The target is a DUF736 domain-containing protein from Leptospira.

Target sequence: MSKLGYMSAEKTDKNGKRFFDLEINLPFCVKMKFFVTENGQKHSPDGKHSSPDFYVYYATNRVGAIWKKISKNSQEFLSAEIVAPSFPDGKLKFALFLNKEDQDTYNVIVSTQRERGDEVTEEVPY

Starting binder, a nanobody numbered sequentially along its chain: EVQLVESGGGLVQPGGSLRLSCAASGFTISRRPMAWYRQAPGKGRELVAGIFPIGSTIYADSVKGRFTISRDNAKNTLYLQMNSLRPEDTAVYYCAANRRSGHNLSPDDAYWGQGTLVTVSS

Computed backbone of the complex, before any changes:
């Protein structure tokens, strides 16, 4: 597994809306920048358990989603996917792990093996 | 000094509900894995439910759909809402906080409360 980006701590825009900056740095690609917002409807009476916890945007377009997950080692992480036509199933899948030192930012971890996106079997070294 | 104080245990009939509270001091509950464990007479201590800093939760299979773990960060308090209680839920319930905020939920590296007794009986 390789660290190929980061997600910022939660920020608040001038209108009070919470968001995160997400940056993905794949080899041989320009730096990709997105922003992430919480899905405020997941925990409403009409929300579904399977709904994303967060949505990923490029400019005004929703391009991906993020789910809160727990690994087999009882470690919390975020499982993410974004539209990426050149990747299997048209998606770039990655994980986000809370930075152990600052506890506010996240490391982007991309696996070179195709796994179901919910499973992390080893502790992230970062 | 880290302290965890459970409350809310008691006697309840099968099918009833109970809400356990765990007041924490000496640390911020939102920055550590936290959990409820229980120990029935003559048995080992088992995980009931856990909550992680980002807000993910985990439940023992035996309580899924009946119990809900939650926290109130403003009150620095962990909760366990227990619904549809059964006699086999009878146990001493313990609040636990992981000693290290960035690590796995682990009972071997945790602070513990004193426990609160829950008895489910006719």
């Amino acid at each position: 597994m390789s660290k190929l980006g980061y997600m910022s701590a939660e920020k608040t825009d001038k209108n009070g809306k919470r968001f995160f900056d997400l940056e993905i740095n794949l080899p041989f690609c320009v730096k990709m920048k997105f922003f992430v917002t919480e899905n405020g409807q997941k925990h409403s009476p009409d929300g579904k358990h399977s709904s994303p916890d967060f949505y990923v945007y490029y400019a005004t377009n929703r391009v991906g989603a993020i789910w809160k997950k727990i690994s087999k080692n009882s470690q919390e992480f975020l499982s993410a996917e974004i539209v990426a036509p050149s990747f299997p199933d048209g998606k770039l899948k990655f994980a986000l792990f809370l930075n152990k030192e600052d506890q506010d930012t996240y490391n982007v971890i991309v696996s070179t093996q195709r796994e179901r996106g919910d499973e992390v079997t080893e502790e992230v070294p970062y | 000094e880290v302290q965890l104080v459970e409350s809310g245990g008691g006697l309840v009939q099968p099918g009833g509900s109970l809400r356990l509270s765990c007041a924490a001091s000496g640390f911020t509950i939102s920055r550590r894995p936290m959990a409820w464990y229980r120990q029935a007479p003559g048995k080992g201590r088992e995980l009931v439910a856990g909550i992680f800093p980002i807000g993910s939760t985990i439940y023992a299979d035996s309580v899924k759909g009946r119990f809900t773990i939650s926290r109130d960060n403003a009150k620095n308090t962990l909760y366990l809402q227990m619904n549809s209680l059964r006699p086999e839920d009878t146990a001493v319930y313990y609040c636990a906080a992981n000693r290290r905020s960035g690590h796995n939920l682990s009972p071997d590296d945790a602070y513990w409360g004193q426990g609160t007794l829950v008895t489910v009986s006719s």

All structures and binding effects described here are computed, and none is measured.

## Mutant 1: Pro53→Lys

Does Pro53→Lys, in the CDR2 loop, disrupt the binder's association with the target?

Prediction: Yes, association is disrupted. Neither the starting binder nor this mutant can be placed reliably on the target, so no contacts explain why a flexible, charged lysine does worse than proline. The starting sequence remains the baseline, the best design so far.

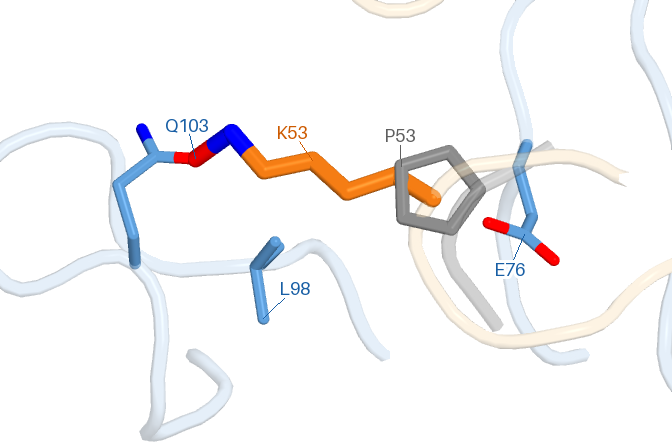
Binder Pro53→Lys, with the old side chain in gray, the new one in orange, and target Glu76, Leu98 and Gln103 in blue. Dashes in these pictures mark polar contacts in a single prediction; the discussion ignores those that don't recur across predictions.

## Mutant 2: His103→Pro

Would His103→Pro, in CDR3, hurt how this binder sticks to the target?

Prediction: No, it should help, actually. With histidine the binder has no dependable placement, whereas Pro103 rests against target Gln75 and Glu76 and shares a backbone-to-backbone hydrogen bond with Glu76. Proline's ring restricts the backbone, which may hold the loop in a shape that fits this target strand. The replacement joins the baseline.

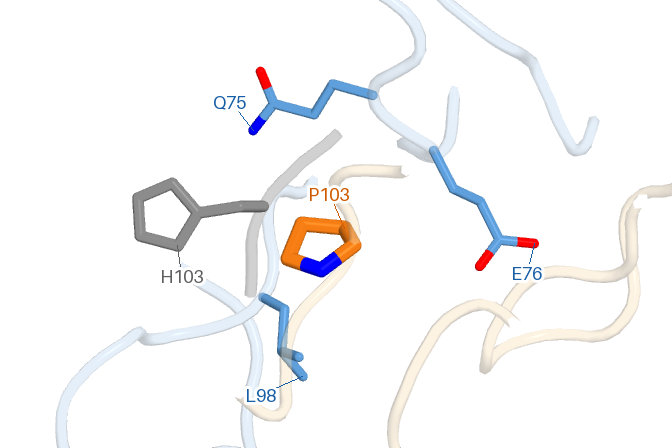
Binder His103→Pro near target Gln75, Glu76 and Leu98, with the old binder laid onto the new pose.

## Mutant 3: Pro103→Asn

What is your best estimate: does Pro103→Asn in the binder strengthen, weaken or preserve binding?

Prediction: Weakens, by this estimate. Proline's fit against target Gln75 and Glu76 gives way to an uncertain binding position. Asparagine could in principle make the same backbone hydrogen bond, so its poorer showing, like histidine's, suggests that the ring's shape or stiffness matters. The baseline keeps Pro103.

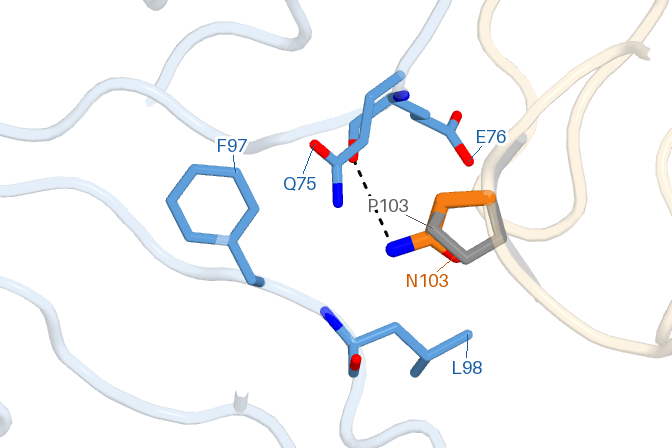
Binder Pro103→Asn with target Gln75, Glu76, Phe97 and Leu98.

## Mutant 4: Ser56→Gln

How would you rate Ser56→Gln in the binder's CDR2: helps, hurts, or neutral?

Prediction: Hurts, and badly. Ser56 lies against target Ile70 and Glu76, hydrogen-bonding to Glu76 through both its backbone and its side chain. The mutant has no well-defined docking arrangement. Glutamine is also polar, but probably too long to bond from where the small hydroxyl sits. Serine stays.

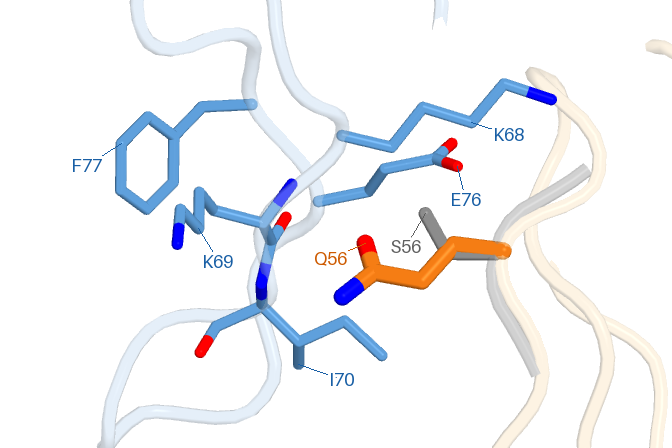
Binder Ser56→Gln, laid onto the baseline pose, near target Lys68, Ile70 and Glu76.

## Mutant 5: Arg31→Ala

Does Arg31→Ala, in CDR1, disrupt the binder's association with the target?

Prediction: Yes, association is disrupted. Arg31 reaches a target loop, forming a salt bridge with Asp104 and a hydrogen bond to the backbone of Gln103. Alanine's methyl group can do neither, which may be why the mutant cannot be positioned with confidence. Arg31 is retained.

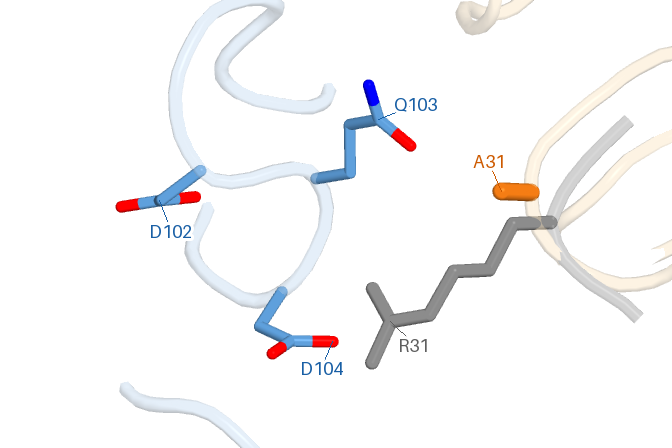
Binder Arg31→Ala with target Asp102, Gln103 and Asp104.

## Mutant 6: Ile54→Arg

Would Ile54→Arg, in CDR2, hurt how this binder sticks to the target?

Prediction: Yes, it's expected to hurt. Ile54 nestles among target Lys68, Glu76, Leu78 and Tyr106, while its backbone hydrogen-bonds to Lys68 and Glu76. With arginine, the binder's location is unclear. A long, positive side chain plausibly fits poorly in a partly hydrophobic patch that already includes a lysine. The baseline is unchanged.

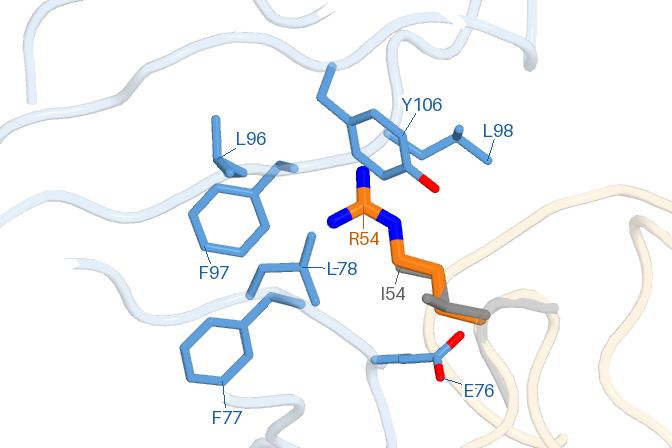
Binder Ile54→Arg, laid onto the baseline pose, near target Glu76, Leu78 and Tyr106.

## Mutant 7: Ile54→Asn

Could you estimate whether Ile54→Asn in the binder strengthens, weakens or preserves binding?

Prediction: Weakens greatly, by this estimate. No trustworthy arrangement replaces isoleucine's contacts with target Lys68, Glu76, Leu78 and Tyr106. Asparagine is uncharged and much shorter than arginine, so the drawback they share is probably polarity where the target offers nonpolar surface. The baseline keeps isoleucine.

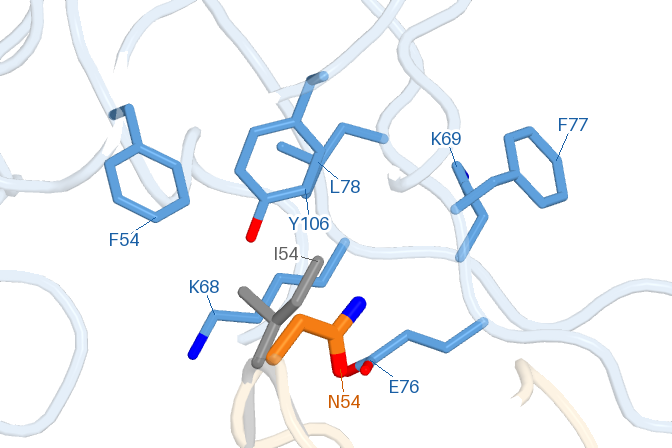
Binder Ile54→Asn, laid onto the baseline pose, near target Lys68, Glu76, Leu78 and Tyr106.

## Mutant 8: Asn104→Arg

Rate Asn104→Arg in the binder's CDR3: helps, hurts, or neutral?

Prediction: Helps. Asn104 leans on target Gln75. Arginine keeps that contact and adds a salt bridge to target Glu123, so its reach and positive charge are a likely source of the gain. The baseline now carries Pro103 and Arg104.

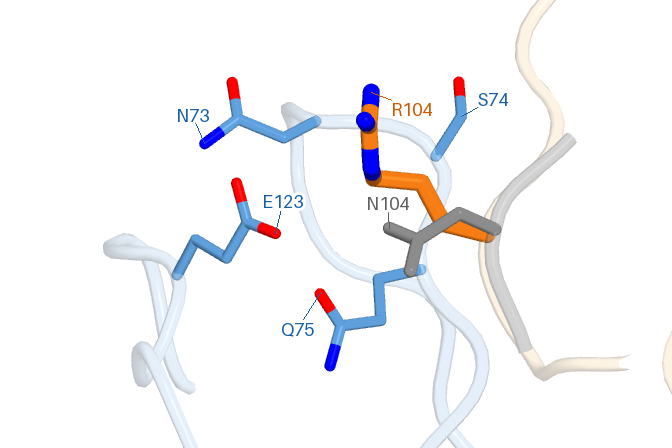
Binder Asn104→Arg with target Asn73, Ser74, Gln75 and Glu123.

## Mutant 9: Ser56→Asp

Does Ser56→Asp, in CDR2, disrupt the binder's association with the target?

Prediction: Yes, association is severely disrupted. Serine's hydroxyl can donate a hydrogen bond to target Glu76, whereas aspartate would bring one negative charge up against another. That repulsion is an inference, since the mutant's contacts cannot be read reliably, and added bulk may also count. The replacement is set aside.

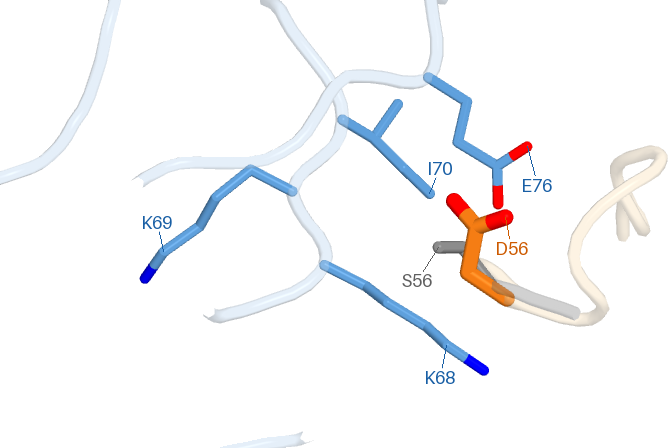
Binder Ser56→Asp, laid onto the baseline pose, near target Lys68, Ile70 and Glu76.

## Mutant 10: Phe52→Met

Would Phe52→Met, in CDR2, hurt how this binder sticks to the target?

Prediction: Yes, it should hurt a great deal. Phe52 presses against target Ile70, Ser74 and Glu76, and with methionine no convincing complex emerges. Both side chains are hydrophobic, which suggests that this surface needs the broad, rigid face of a ring more than greasiness alone. Phe52 stays.

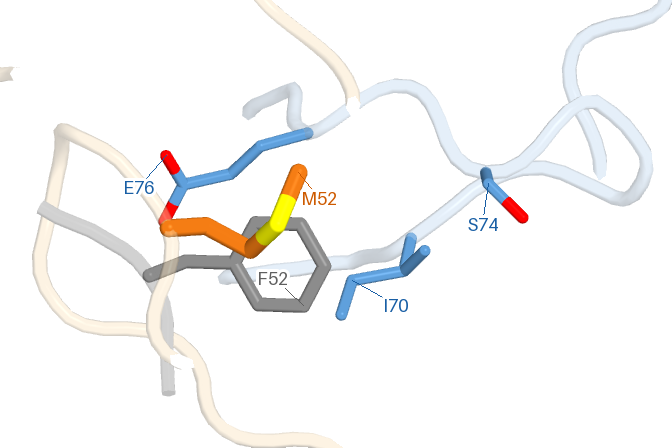
Binder Phe52→Met with target Ile70, Ser74 and Glu76.

## Mutant 11: Leu105→Val

By your best estimate, does Leu105→Val in the binder's CDR3 strengthen, weaken or preserve binding?

Prediction: Weakens sharply, by this estimate. Leu105 meets target Ser74 through a hydrogen bond between their backbones, and the mutant's placement is unresolved. Valine has the same backbone atoms, so the contact does not explain the loss. Its branching close to the main chain might alter the loop's shape. The baseline keeps Leu105.

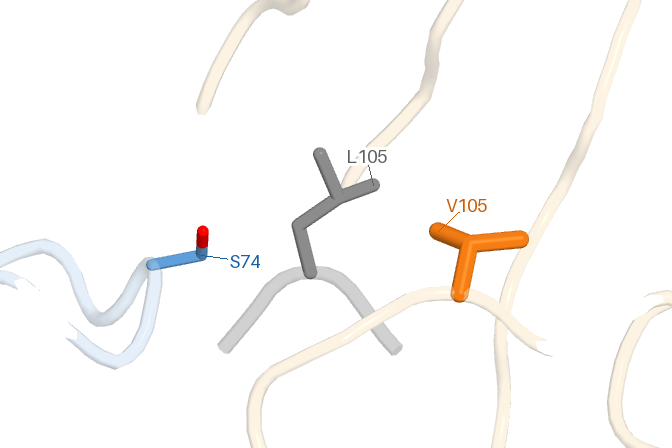
Binder Leu105→Val, laid onto the baseline pose, beside target Ser74.

## Mutant 12: Arg104→His

Rate Arg104→His in the binder: helps, hurts, or neutral?

Prediction: Hurts. Histidine still touches target Gln75 but loses the salt bridge to Glu123. It is shorter than arginine and mostly uncharged at neutral pH, so it probably falls short for the same reason as the original asparagine. Arg104 remains.

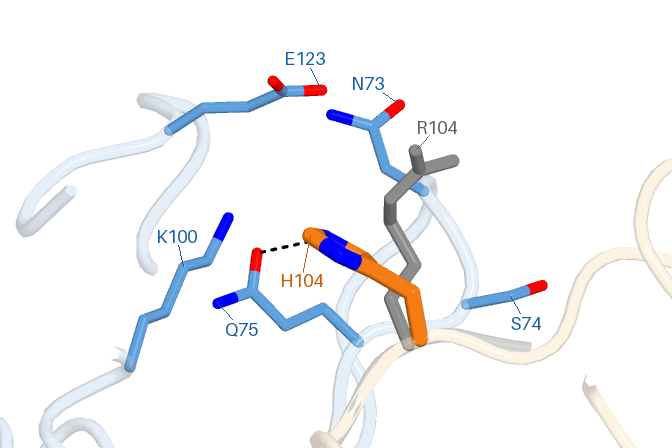
Binder Arg104→His with target Ser74, Gln75, Lys100 and Glu123.

## Mutant 13: Ser56→Asn

Does Ser56→Asn, in CDR2, disrupt the binder's association with the target?

Prediction: Yes, association is heavily disrupted. Serine sits close against target Ile70 and Glu76, while asparagine leaves the docking in doubt. Because asparagine is neutral and can donate hydrogen bonds, charge alone cannot account for the results at this position. Limited room seems a better common explanation. Serine is kept.

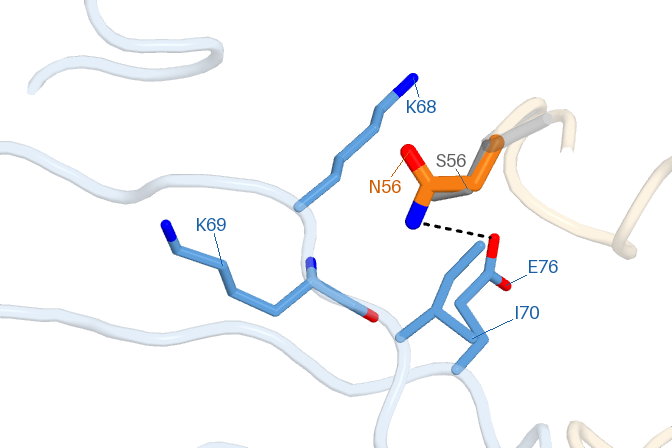
Binder Ser56→Asn with target Lys68, Lys69, Ile70 and Glu76.

## Mutant 14: Ser56→Val

Would Ser56→Val, in CDR2, hurt how this binder sticks to the target?

Prediction: Yes, it's expected to hurt badly. Valine might seem a good neighbor for target Ile70, but it is bulkier than serine and has no hydroxyl to offer Glu76. The mutant finds no clear seat on the target, and either difference could be responsible. The baseline holds.

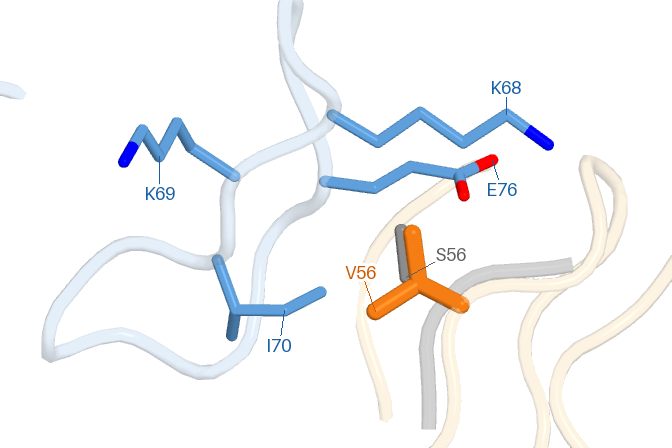
Binder Ser56→Val with target Lys68, Lys69, Ile70 and Glu76.

## Mutant 15: Ile54→Leu

Could you estimate whether Ile54→Leu in the binder strengthens, weakens or preserves binding?

Prediction: Strengthens greatly, by this estimate. Like isoleucine in the current baseline, leucine lies against target Lys68, Glu76 and Leu78 and hydrogen-bonds through its backbone to Lys68 and Glu76. Elsewhere, binder Pro103 gains a contact with target Tyr126.

The unchanged partners at position 54 do not explain so large a gain. Leucine stays hydrophobic but branches farther from the backbone, which may let the loops settle more comfortably. Leu54 joins Pro103 and Arg104 in the baseline.

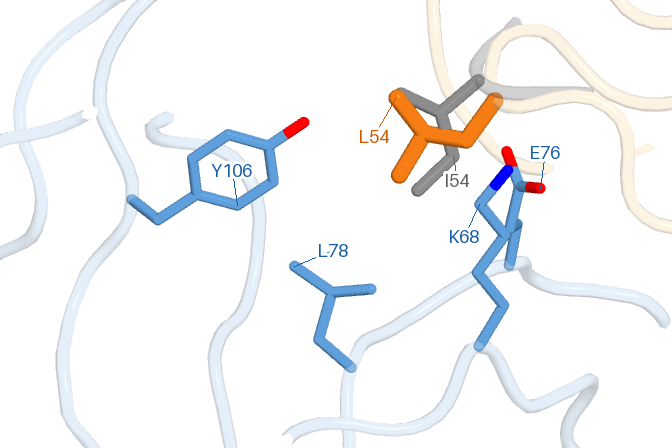
Binder Ile54→Leu with target Lys68, Glu76, Leu78 and Tyr106.

## Mutant 16: Arg104→Pro

Rate Arg104→Pro in the binder: helps, hurts, or neutral?

Prediction: Hurts, by a wide margin. In this baseline, Arg104 rests on target Gln75 and hydrogen-bonds to it, although the earlier Glu123 salt bridge no longer appears. With proline, the binder cannot be placed reliably. Its side chain offers no hydrogen bond, and a second ring beside Pro103 may distort the loop. Arg104 stays.

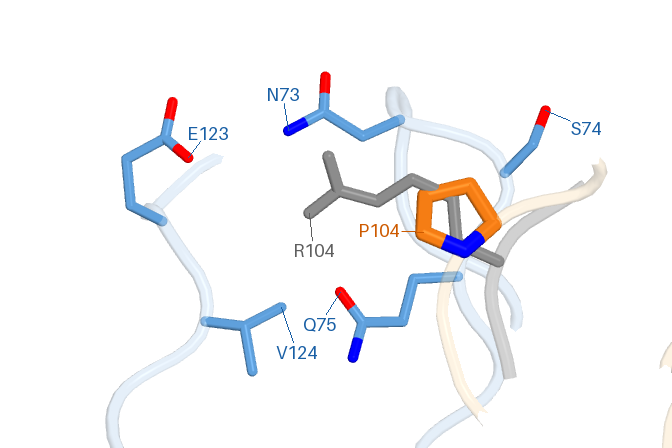
Binder Arg104→Pro with target Ser74, Gln75, Glu123 and Val124.

## What the predictions favor

The best design combines Ile54→Leu, His103→Pro and Asn104→Arg. It is predicted to bind far better than the start, with moderate confidence in the modelled interface.

Final binder sequence: EVQLVESGGGLVQPGGSLRLSCAASGFTISRRPMAWYRQAPGKGRELVAGIFPLGSTIYADSVKGRFTISRDNAKNTLYLQMNSLRPEDTAVYYCAANRRSGPRLSPDDAYWGQGTLVTVSS

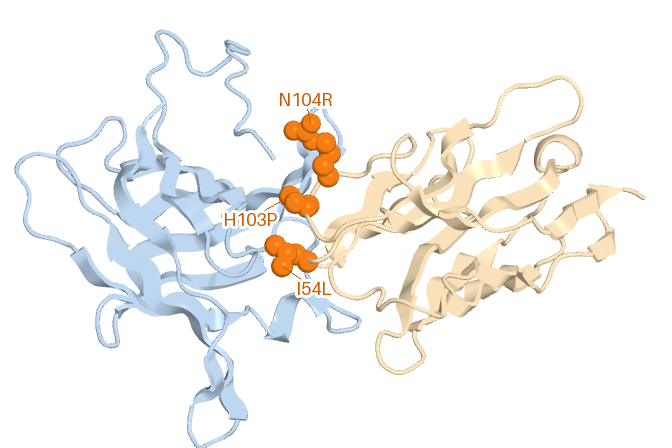
The whole final complex, with the target pale blue, the binder pale orange and the side chains that differ from the start as orange spheres.

The predictions favor a binder whose CDR2 and CDR3 meet on the target strands around Glu76. In CDR2, they prefer an aromatic Phe52 against target Ile70, a hydrophobic Leu54 against target Leu78, and a small Ser56 whose hydroxyl bonds to Glu76. In CDR1, they prefer a positive Arg31 facing target Asp104.

In CDR3, they favor a rigid Pro103, a long, hydrogen-bonding Arg104 beside target Gln75, and Leu105 with its backbone paired to target Ser74. Binder Ile58 and Ser101 also contact target Ile70 and Tyr126, respectively, but no replacements test their importance.

The predictions argue against polar or charged residues at binder position 54, larger side chains at 56, methionine at 52, valine at 105, and giving up Pro103, Arg31 or Arg104. They also favor judging each side chain in its own setting: proline suits position 103 but not 104, and residues as alike as isoleucine and leucine differ greatly at 54.